Fitting a small helical binder to a bacteriocin-protection protein

The target, a bacterial bacteriocin-protection protein of the YdeI/OmpD-associated family, presented a mixed surface: a greasy stretch of helix, exposed backbone and loops rich in arginine. An 87-residue minibinder had to cover the nonpolar atoms without stranding the polar ones. The structures and outcomes described here are unverified predictions from a structural model, and none was measured.

Target sequence: MGPAAWYAKGVAPTNPDPSRIQRFPTGRTFEAWMRANHDREPEIWLAIYRKGTGLPTVTLAEALDVALCWGWIDGIRKSLDAQSFLQRYTPRRSRSLWSQINRDHIARLTAAGRMTPHGQRQVDLARADGRWDAAYAPVREASMASIPADLRAAIDANPKARRTFATLGRMNLFALAFRTNAMKTPAGRARKIAVLVDMLARGETIVPERPRRDAPPVAKPATKRQRS

Starting binder, the first working design: MEELKKEIAELAEDIVDALQSNDPDFKKKLKKYLSRFDSIVEKARKESGPEEALDEVTDIFVIVFLFNFGDNQDVRDIIVEFLERVK

A model of the two together, with the target as the first chain:
Amino acid sequence: MGPAAWYAKGVAPTNPDPSRIQRFPTGRTFEAWMRANHDREPEIWLAIYRKGTGLPTVTLAEALDVALCWGWIDGIRKSLDAQSFLQRYTPRRSRSLWSQINRDHIARLTAAGRMTPHGQRQVDLARADGRWDAAYAPVREASMASIPADLRAAIDANPKARRTFATLGRMNLFALAFRTNAMKTPAGRARKIAVLVDMLARGETIVPERPRRDAPPVAKPATKRQRS
Amino acid sequence: MEELKKEIAELAEDIVDALQSNDPDFKKKLKKYLSRFDSIVEKARKESGPEEALDEVTDIFVIVFLFNFGDNQDVRDIIVEFLERVK
Repeated sequence: MGPAAWYAKGVAPTNPDPSRIQRFPTGRTFEAWMRANHDREPEIWLAIYRKGTGLPTVTLAEALDVALCWGWIDGIRKSLDAQSFLQRYTPRRSRSLWSQINRDHIARLTAAGRMTPHGQRQVDLARADGRWDAAYAPVREASMASIPADLRAAIDANPKARRTFATLGRMNLFALAFRTNAMKTPAGRARKIAVLVDMLARGETIVPERPRRDAPPVAKPATKRQRS
Repeated sequence: MEELKKEIAELAEDIVDALQSNDPDFKKKLKKYLSRFDSIVEKARKESGPEEALDEVTDIFVIVFLFNFGDNQDVRDIIVEFLERVK
């Protein structure tokens, strides 16, 4: 199964509609909007003051918590001006992948009694179709330790694959884990592992390795963060 | 095949850079990105194993976006126009 199967046709986001831009001083005030609007609005663009301004604002962490509780998810981020950025939120679509980070958020939010039935429905759908168990590993923390144990054992058993594996940057480590964990059956997974080990044994990689690109990321502006 | 992998990875990274920088000309540049993508797909169709070549090119394209953005629904909507050209 190729990666194209993970993407369904949708409408590409355009420039933010000014009438859909809103600002909230706290997570609580954003949640009041979400409660009133989660099933009648197709999107919201949050205008969020940058951390260094000292102005009252809902944070990205608070907004994501609210969105997850109500079956919504963060989308693309855009700069608005020197003081603010925009963060889009929309209802979660069918077949959206889940990150392990967001699974952890769900566990925390459930324990805190914050999940609504609307958020729980999205979790239940993901469990039913296998997306929950297949949740992908944290992208920015991809490392040799994040490689699935069965793939790692197969690599370690092959000296040529082991040598190539030792050279891999973060994107290739992510890709190995992602391709392996995408397999739905044990037989399909085993075949994928054999293909990946053979590729590594030939000195090949999933993506071209790049100098300096695989270095630990420097701190990024608040408007650019991994989401799932 | 090795050259195609480099071409598609470079294209994906260029698009990632434009999205992360909030390039105001992104919509205008999209036509050029699509043309580069079409050229790469056309070359992949001429490989001795065209189906495998297309899968590999597409896989690399998607991996670059997933690595940089996770499964972001808005990024998905942007790149779906590219992926449909493989069909």

The first mutant changed G to F at position 70 and Q to V at position 73. G70 had grazed the target's Y136, while Q73 hydrogen-bonded to its T90, S96 and nearby backbone. With these mutations, predicted binding weakened greatly, and no reliable pose emerged. Valine could not make glutamine's side-chain bonds, and phenylalanine may have crowded the loop.

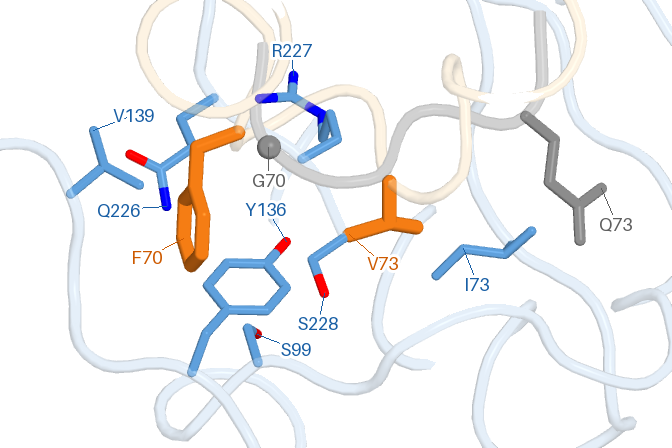
Q to V at 73 and G to F at 70, laid onto the earlier pose near the target's I73, S99 and Y136, with old side chains gray, new ones orange and target residues blue. Only one of the repeated predictions is pictured each time, with dashes for its possible hydrogen bonds; the text follows the consensus of the predictions, so the two can differ.

Next came E to Y at position 10, which had brushed the target's R210, and F to V at position 67, which lay against its R170, M171 and F174. What the pair produced was far weaker predicted binding, without a credible pose. Valine was probably too short to replace the ring.

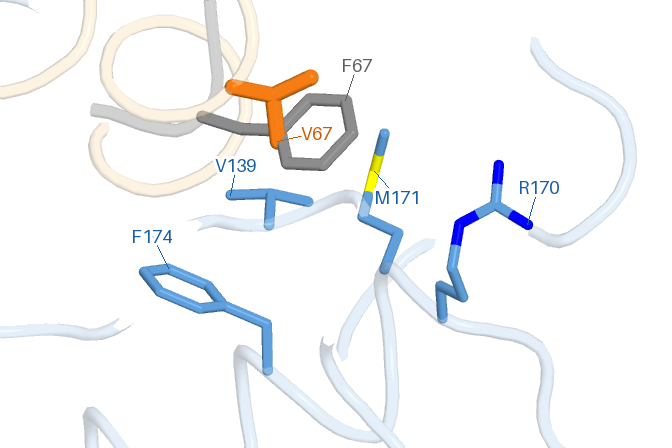
F to V at 67, with the target's V139, R170, M171 and F174.

Another mutant carried L to I at position 66 and N to Y at position 72. L66 had rested on the target's F174 and F178, and N72 bonded to its G75 backbone. The computed outcome was a steep decline, with no dependable pose. Either altered branching or aromatic bulk could have spoiled the fit.

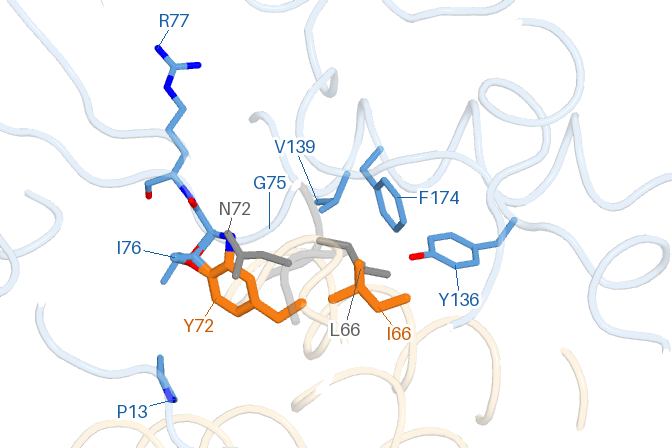
N to Y at 72 and L to I at 66, near the target's G75, I76 and F174.

D to E at position 55 and E to L at position 81 replaced residues with no lasting target contact. Against the working design, this mutant likely won on binding, and it was carried forward. L81 met the target's W6 while E55 remained free, suggesting a gain from covering nonpolar surface.

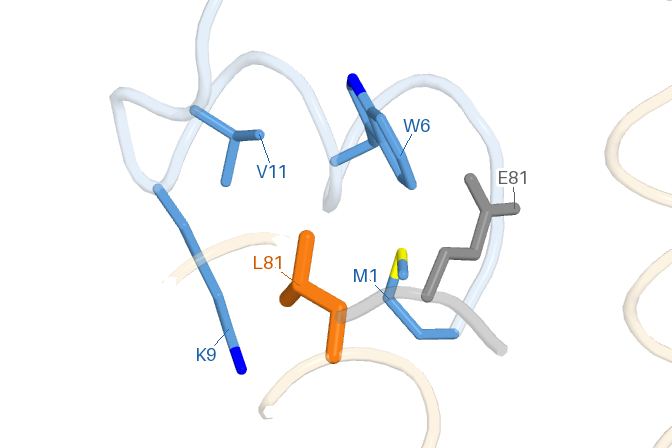
E to L at 81, with the target's W6, K9 and V11.

A to I at position 9 enlarged a residue touching the target's P208, and E to T at position 10 replaced one without a steady partner. Here predicted binding got worse. I9 added the target's V207 and T10 found nothing, so the contacts did not explain the loss.

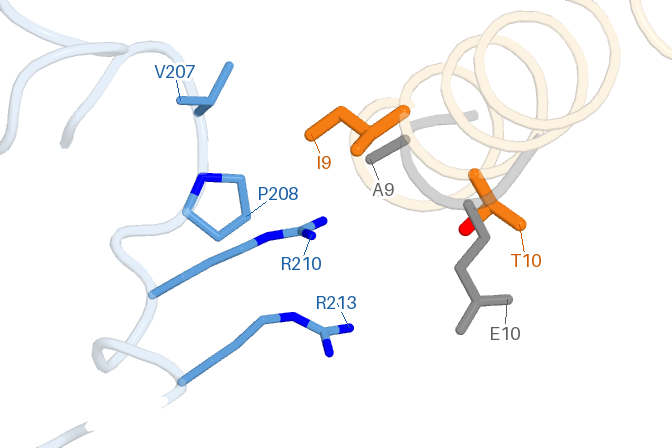
A to I at 9 and E to T at 10, near the target's V207, P208 and R210.

The next mutant combined N to G at position 22, K to D at position 27 and R to N at position 76. On the target, N22 had bonded to K78 and S79, K27 had touched Y7, and R76 had touched L97. With these mutations, predicted binding improved, giving a new working design. In a shifted pose, D27 hydrogen-bonded to the target's T14 and lay against its P13, N76 met its S96, and G22 only skimmed its K78. The binder's P24 also gained a backbone bond to the target's N15. These bonds may have helped, as may shedding positive charge near a basic surface.

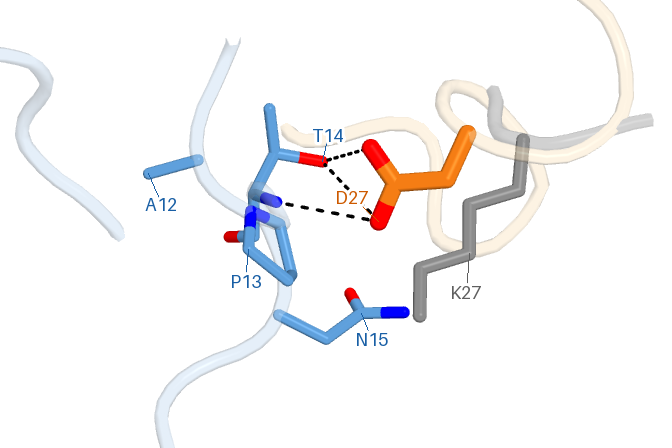
K to D at 27, with the old binder laid onto the new pose beside the target's P13, T14 and N15.

N to M at position 68 altered a residue grazing the target's M171 and S228, and D to Y at position 77 replaced a salt-bridge partner of its R93. What this produced was weaker modelled binding. M68 hardly touched the target, and Y77 leaned on R93 without pairing its charge, a plausible cost. The pose moved, loosening the hold on the target's P13–N15 loop.

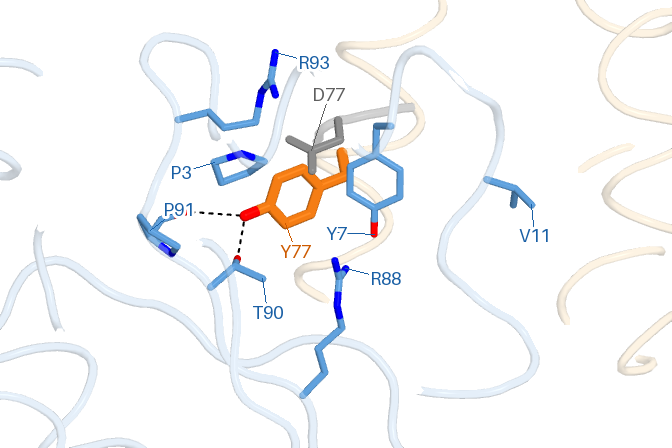
D to Y at 77, with the target's V11, R88 and R93.

Two mutations followed in the first helix: L to A at position 19, which had brushed the target's T14, and Q to M at position 20, which had no steady contact. The predicted outcome was a large decline. Neither new residue gripped the target, and the pose shifted. Perhaps leucine had supported the binder's own fold.

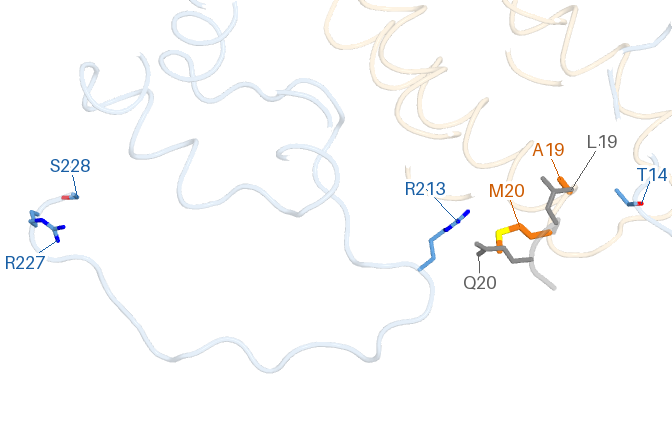
Q to M at 20 and L to A at 19, near the target's T14, R213 and R227.

A to I at position 9, beside the target's P208, returned with G to L at position 70 and D to W at position 71. Both loop residues had bonded through their backbone to the target's Y136, and D71 also engaged its R92, S99 and N102. Against the working design, this mutant likely lost. I9 again reached V207, but the pose moved, L70 lost its bond and W71 kept only Y136. The missing polar links probably outweighed any added packing.

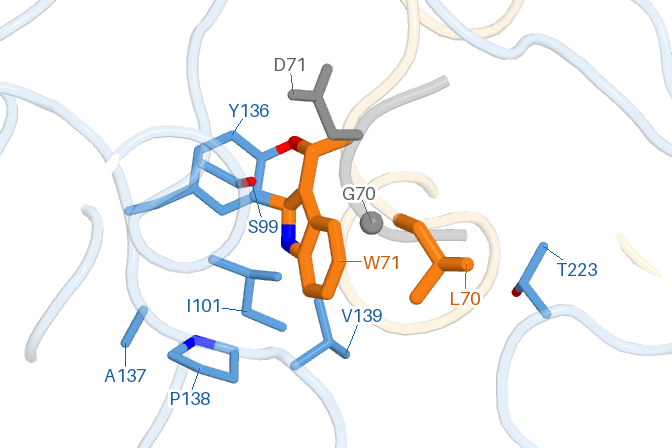
D to W at 71 and G to L at 70, near the target's S99, Y136 and V139.

Then came P to V at position 24, E to R at position 55 and D to H at position 77. P24 had bonded to the target's N15, E55 by now paired with its R179 and K192, and D77 with its R93. For this trio, computed binding got much worse. V24 and R55 had no steady partners, and H77 made only glancing contact. Forfeiting salt bridges in two regions was a likely cause.

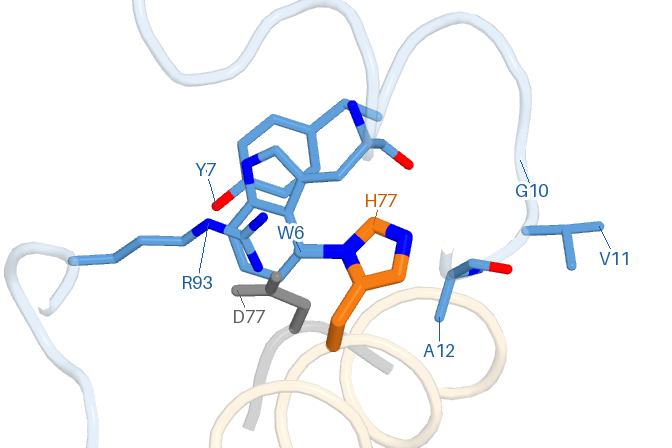
D to H at 77, with the target's Y7, V11, A12 and R93.

K to W at position 6 and D to W at position 23 replaced residues that touched the target's P208 and skimmed its K78, respectively. With these mutations, predicted binding weakened. W6 added the target's R210 and W23 reached its V11 and I76, but bonds to its P13–N15 loop disappeared. The rings apparently did not repay that loss.

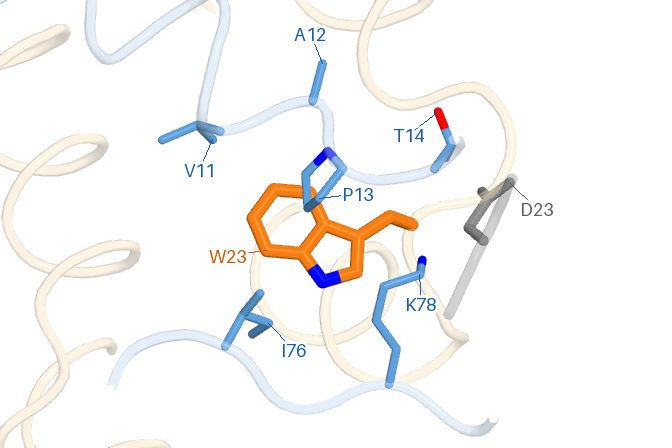
D to W at 23, with the target's V11, I76 and K78.

E to L at position 10 and D to S at position 14, both free of the target, accompanied F to S at position 67, which had covered its V139, R170, M171 and F174. What they produced was weaker predicted binding. L10 and S14 stayed free and S67 kept only V139, probably leaving the nonpolar patch underfilled.

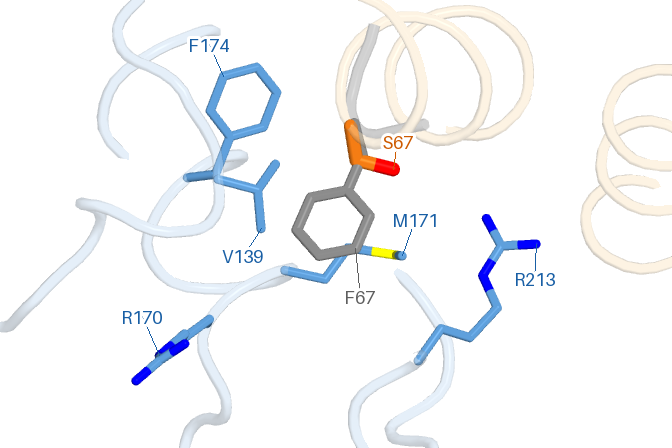
F to S at 67, with the target's V139, R170, M171 and F174.

A further mutant had G to W at position 22, which had grazed the target's K78, and D to V at position 77, the partner of its R93. The modelled outcome was a sharp decline. W22 spread over the target's T14 and I76–K78, and V77 met its G10 and V11, but the pose shifted. Losing the salt bridge and the bonds to the P13–N15 loop seemed to matter more.

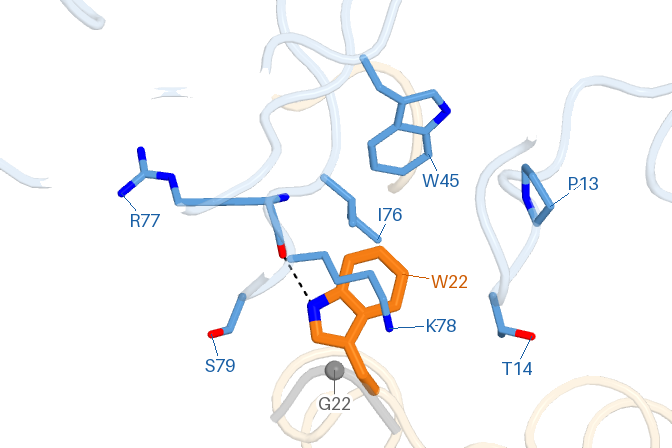
G to W at 22, with the target's T14, I76, R77 and K78.

I to S at position 63 shrank a residue seated on the target's F174, A175 and F178, while D to S at position 71 altered the partner of its R92, N102 and Y136. Against the working design, this mutant likely lost heavily. S63 scarcely reached the helix, and S71 kept N102 and Y136 but not the salt bridge. Packing and charge pairing probably both suffered.

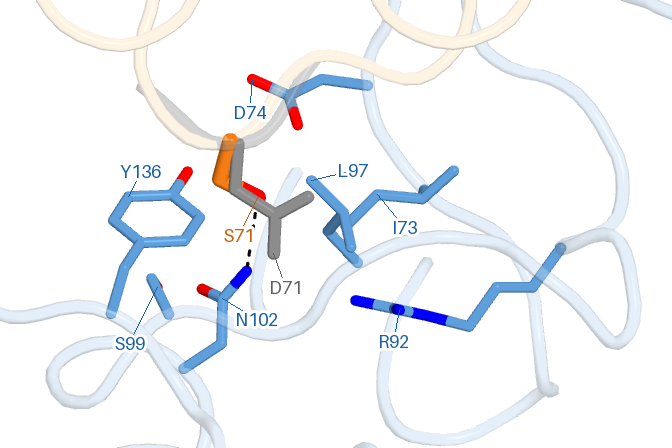
D to S at 71, with the target's R92, N102 and Y136.

S to D at position 21, which lacked a steady contact, came with F to Q at position 67, on the nonpolar patch, and Q to P at position 73, which had bonded to the target's D74, R93 and S96. Here predicted binding got far worse, and no trustworthy pose remained. Glutamine was presumably a poor match for the patch, and proline could donate no hydrogen bond.

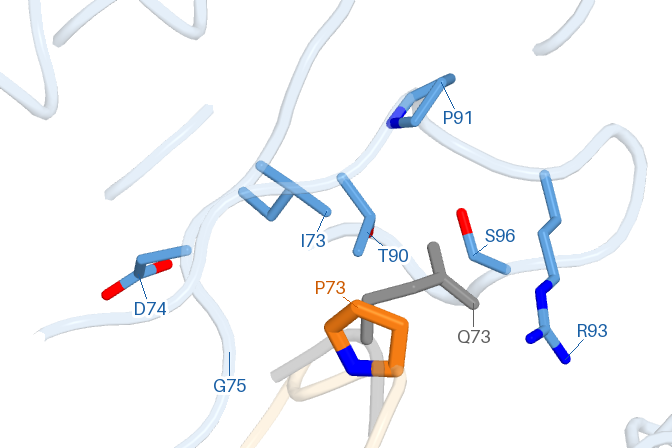
Q to P at 73, with the target's D74, R93 and S96.

A to Q at position 9, which touched the target's P208, was paired with E to D at position 10, which had no steady partner. With these mutations, predicted binding improved, and the mutant became the working design. Q9 lay against the target's V207 and hydrogen-bonded to its R210, with which D10 formed a salt bridge. Together they seemed to satisfy an arginine that I9 had left unengaged.

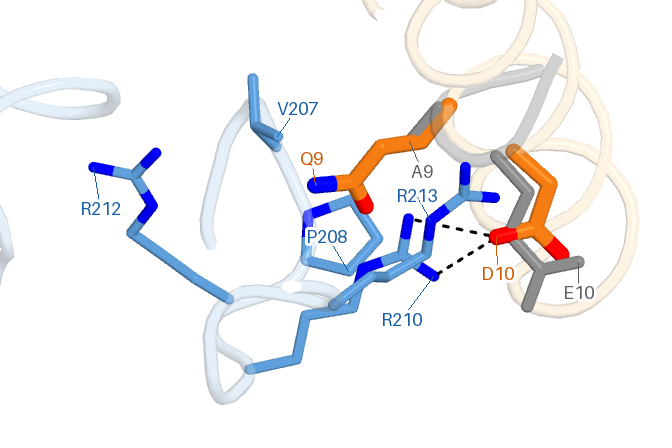
A to Q at 9 and E to D at 10, with the target's V207, P208 and R210.

F to W at position 26 enlarged a residue resting on the target's T14, and D to A at position 71 removed the side chain that held its R92 and N102. What this produced was weaker predicted binding. W26 merely brushed the target's A12, A71 kept only Y136, and the bonds to the P13–N15 loop were lost. Either mutation could have been responsible.

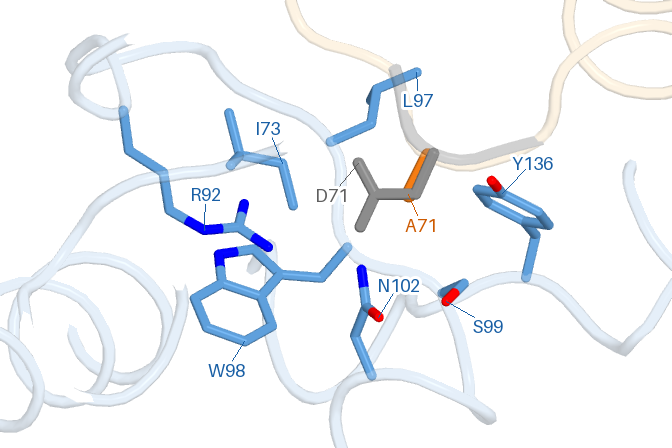
D to A at 71, with the target's R92, N102 and Y136.

The best design was therefore the one that introduced Q9 and D10, retaining G22, D27, E55, N76 and L81 from earlier mutants. It had a confidently modelled interface and was predicted to bind far better than the start.

Final binder: MEELKKEIQDLAEDIVDALQSGDPDFDKKLKKYLSRFDSIVEKARKESGPEEALEEVTDIFVIVFLFNFGDNQDVNDIIVLFLERVK

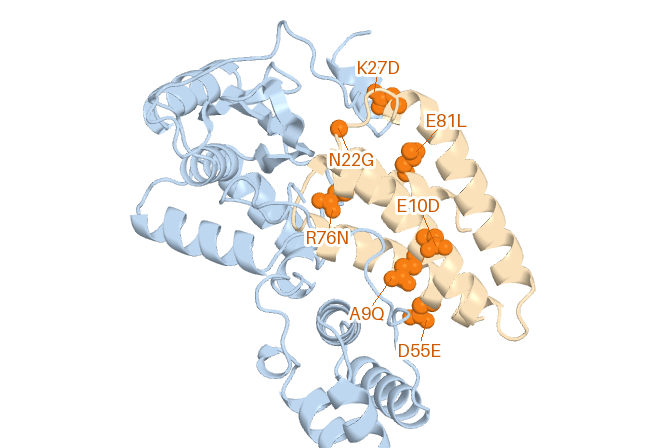
The final complex, with the target pale blue, the binder pale orange and side chains that differ from the start as orange spheres.

No mutation was tried alone, so individual roles remained inferences. The predictions favored a nonpolar center, with binder I63, L66 and F67 covering the target's M171–F178 helix, and L81 on its V11 farther out. Around this they favored acids facing the target's basic residues: D10 at R210, E55 at R179 and K192, D71 at R92, and D77 at R93. They also favored hydrogen-bonding side chains, with Q9 at the target's R210, D27 at its T14, N72 at its G75 and Q73 at its S96. They disfavored shrinking the central hydrophobic residues, giving up paired acids, and adding bulk at positions 22, 23 or 70–72, even where a large ring found new surface to touch.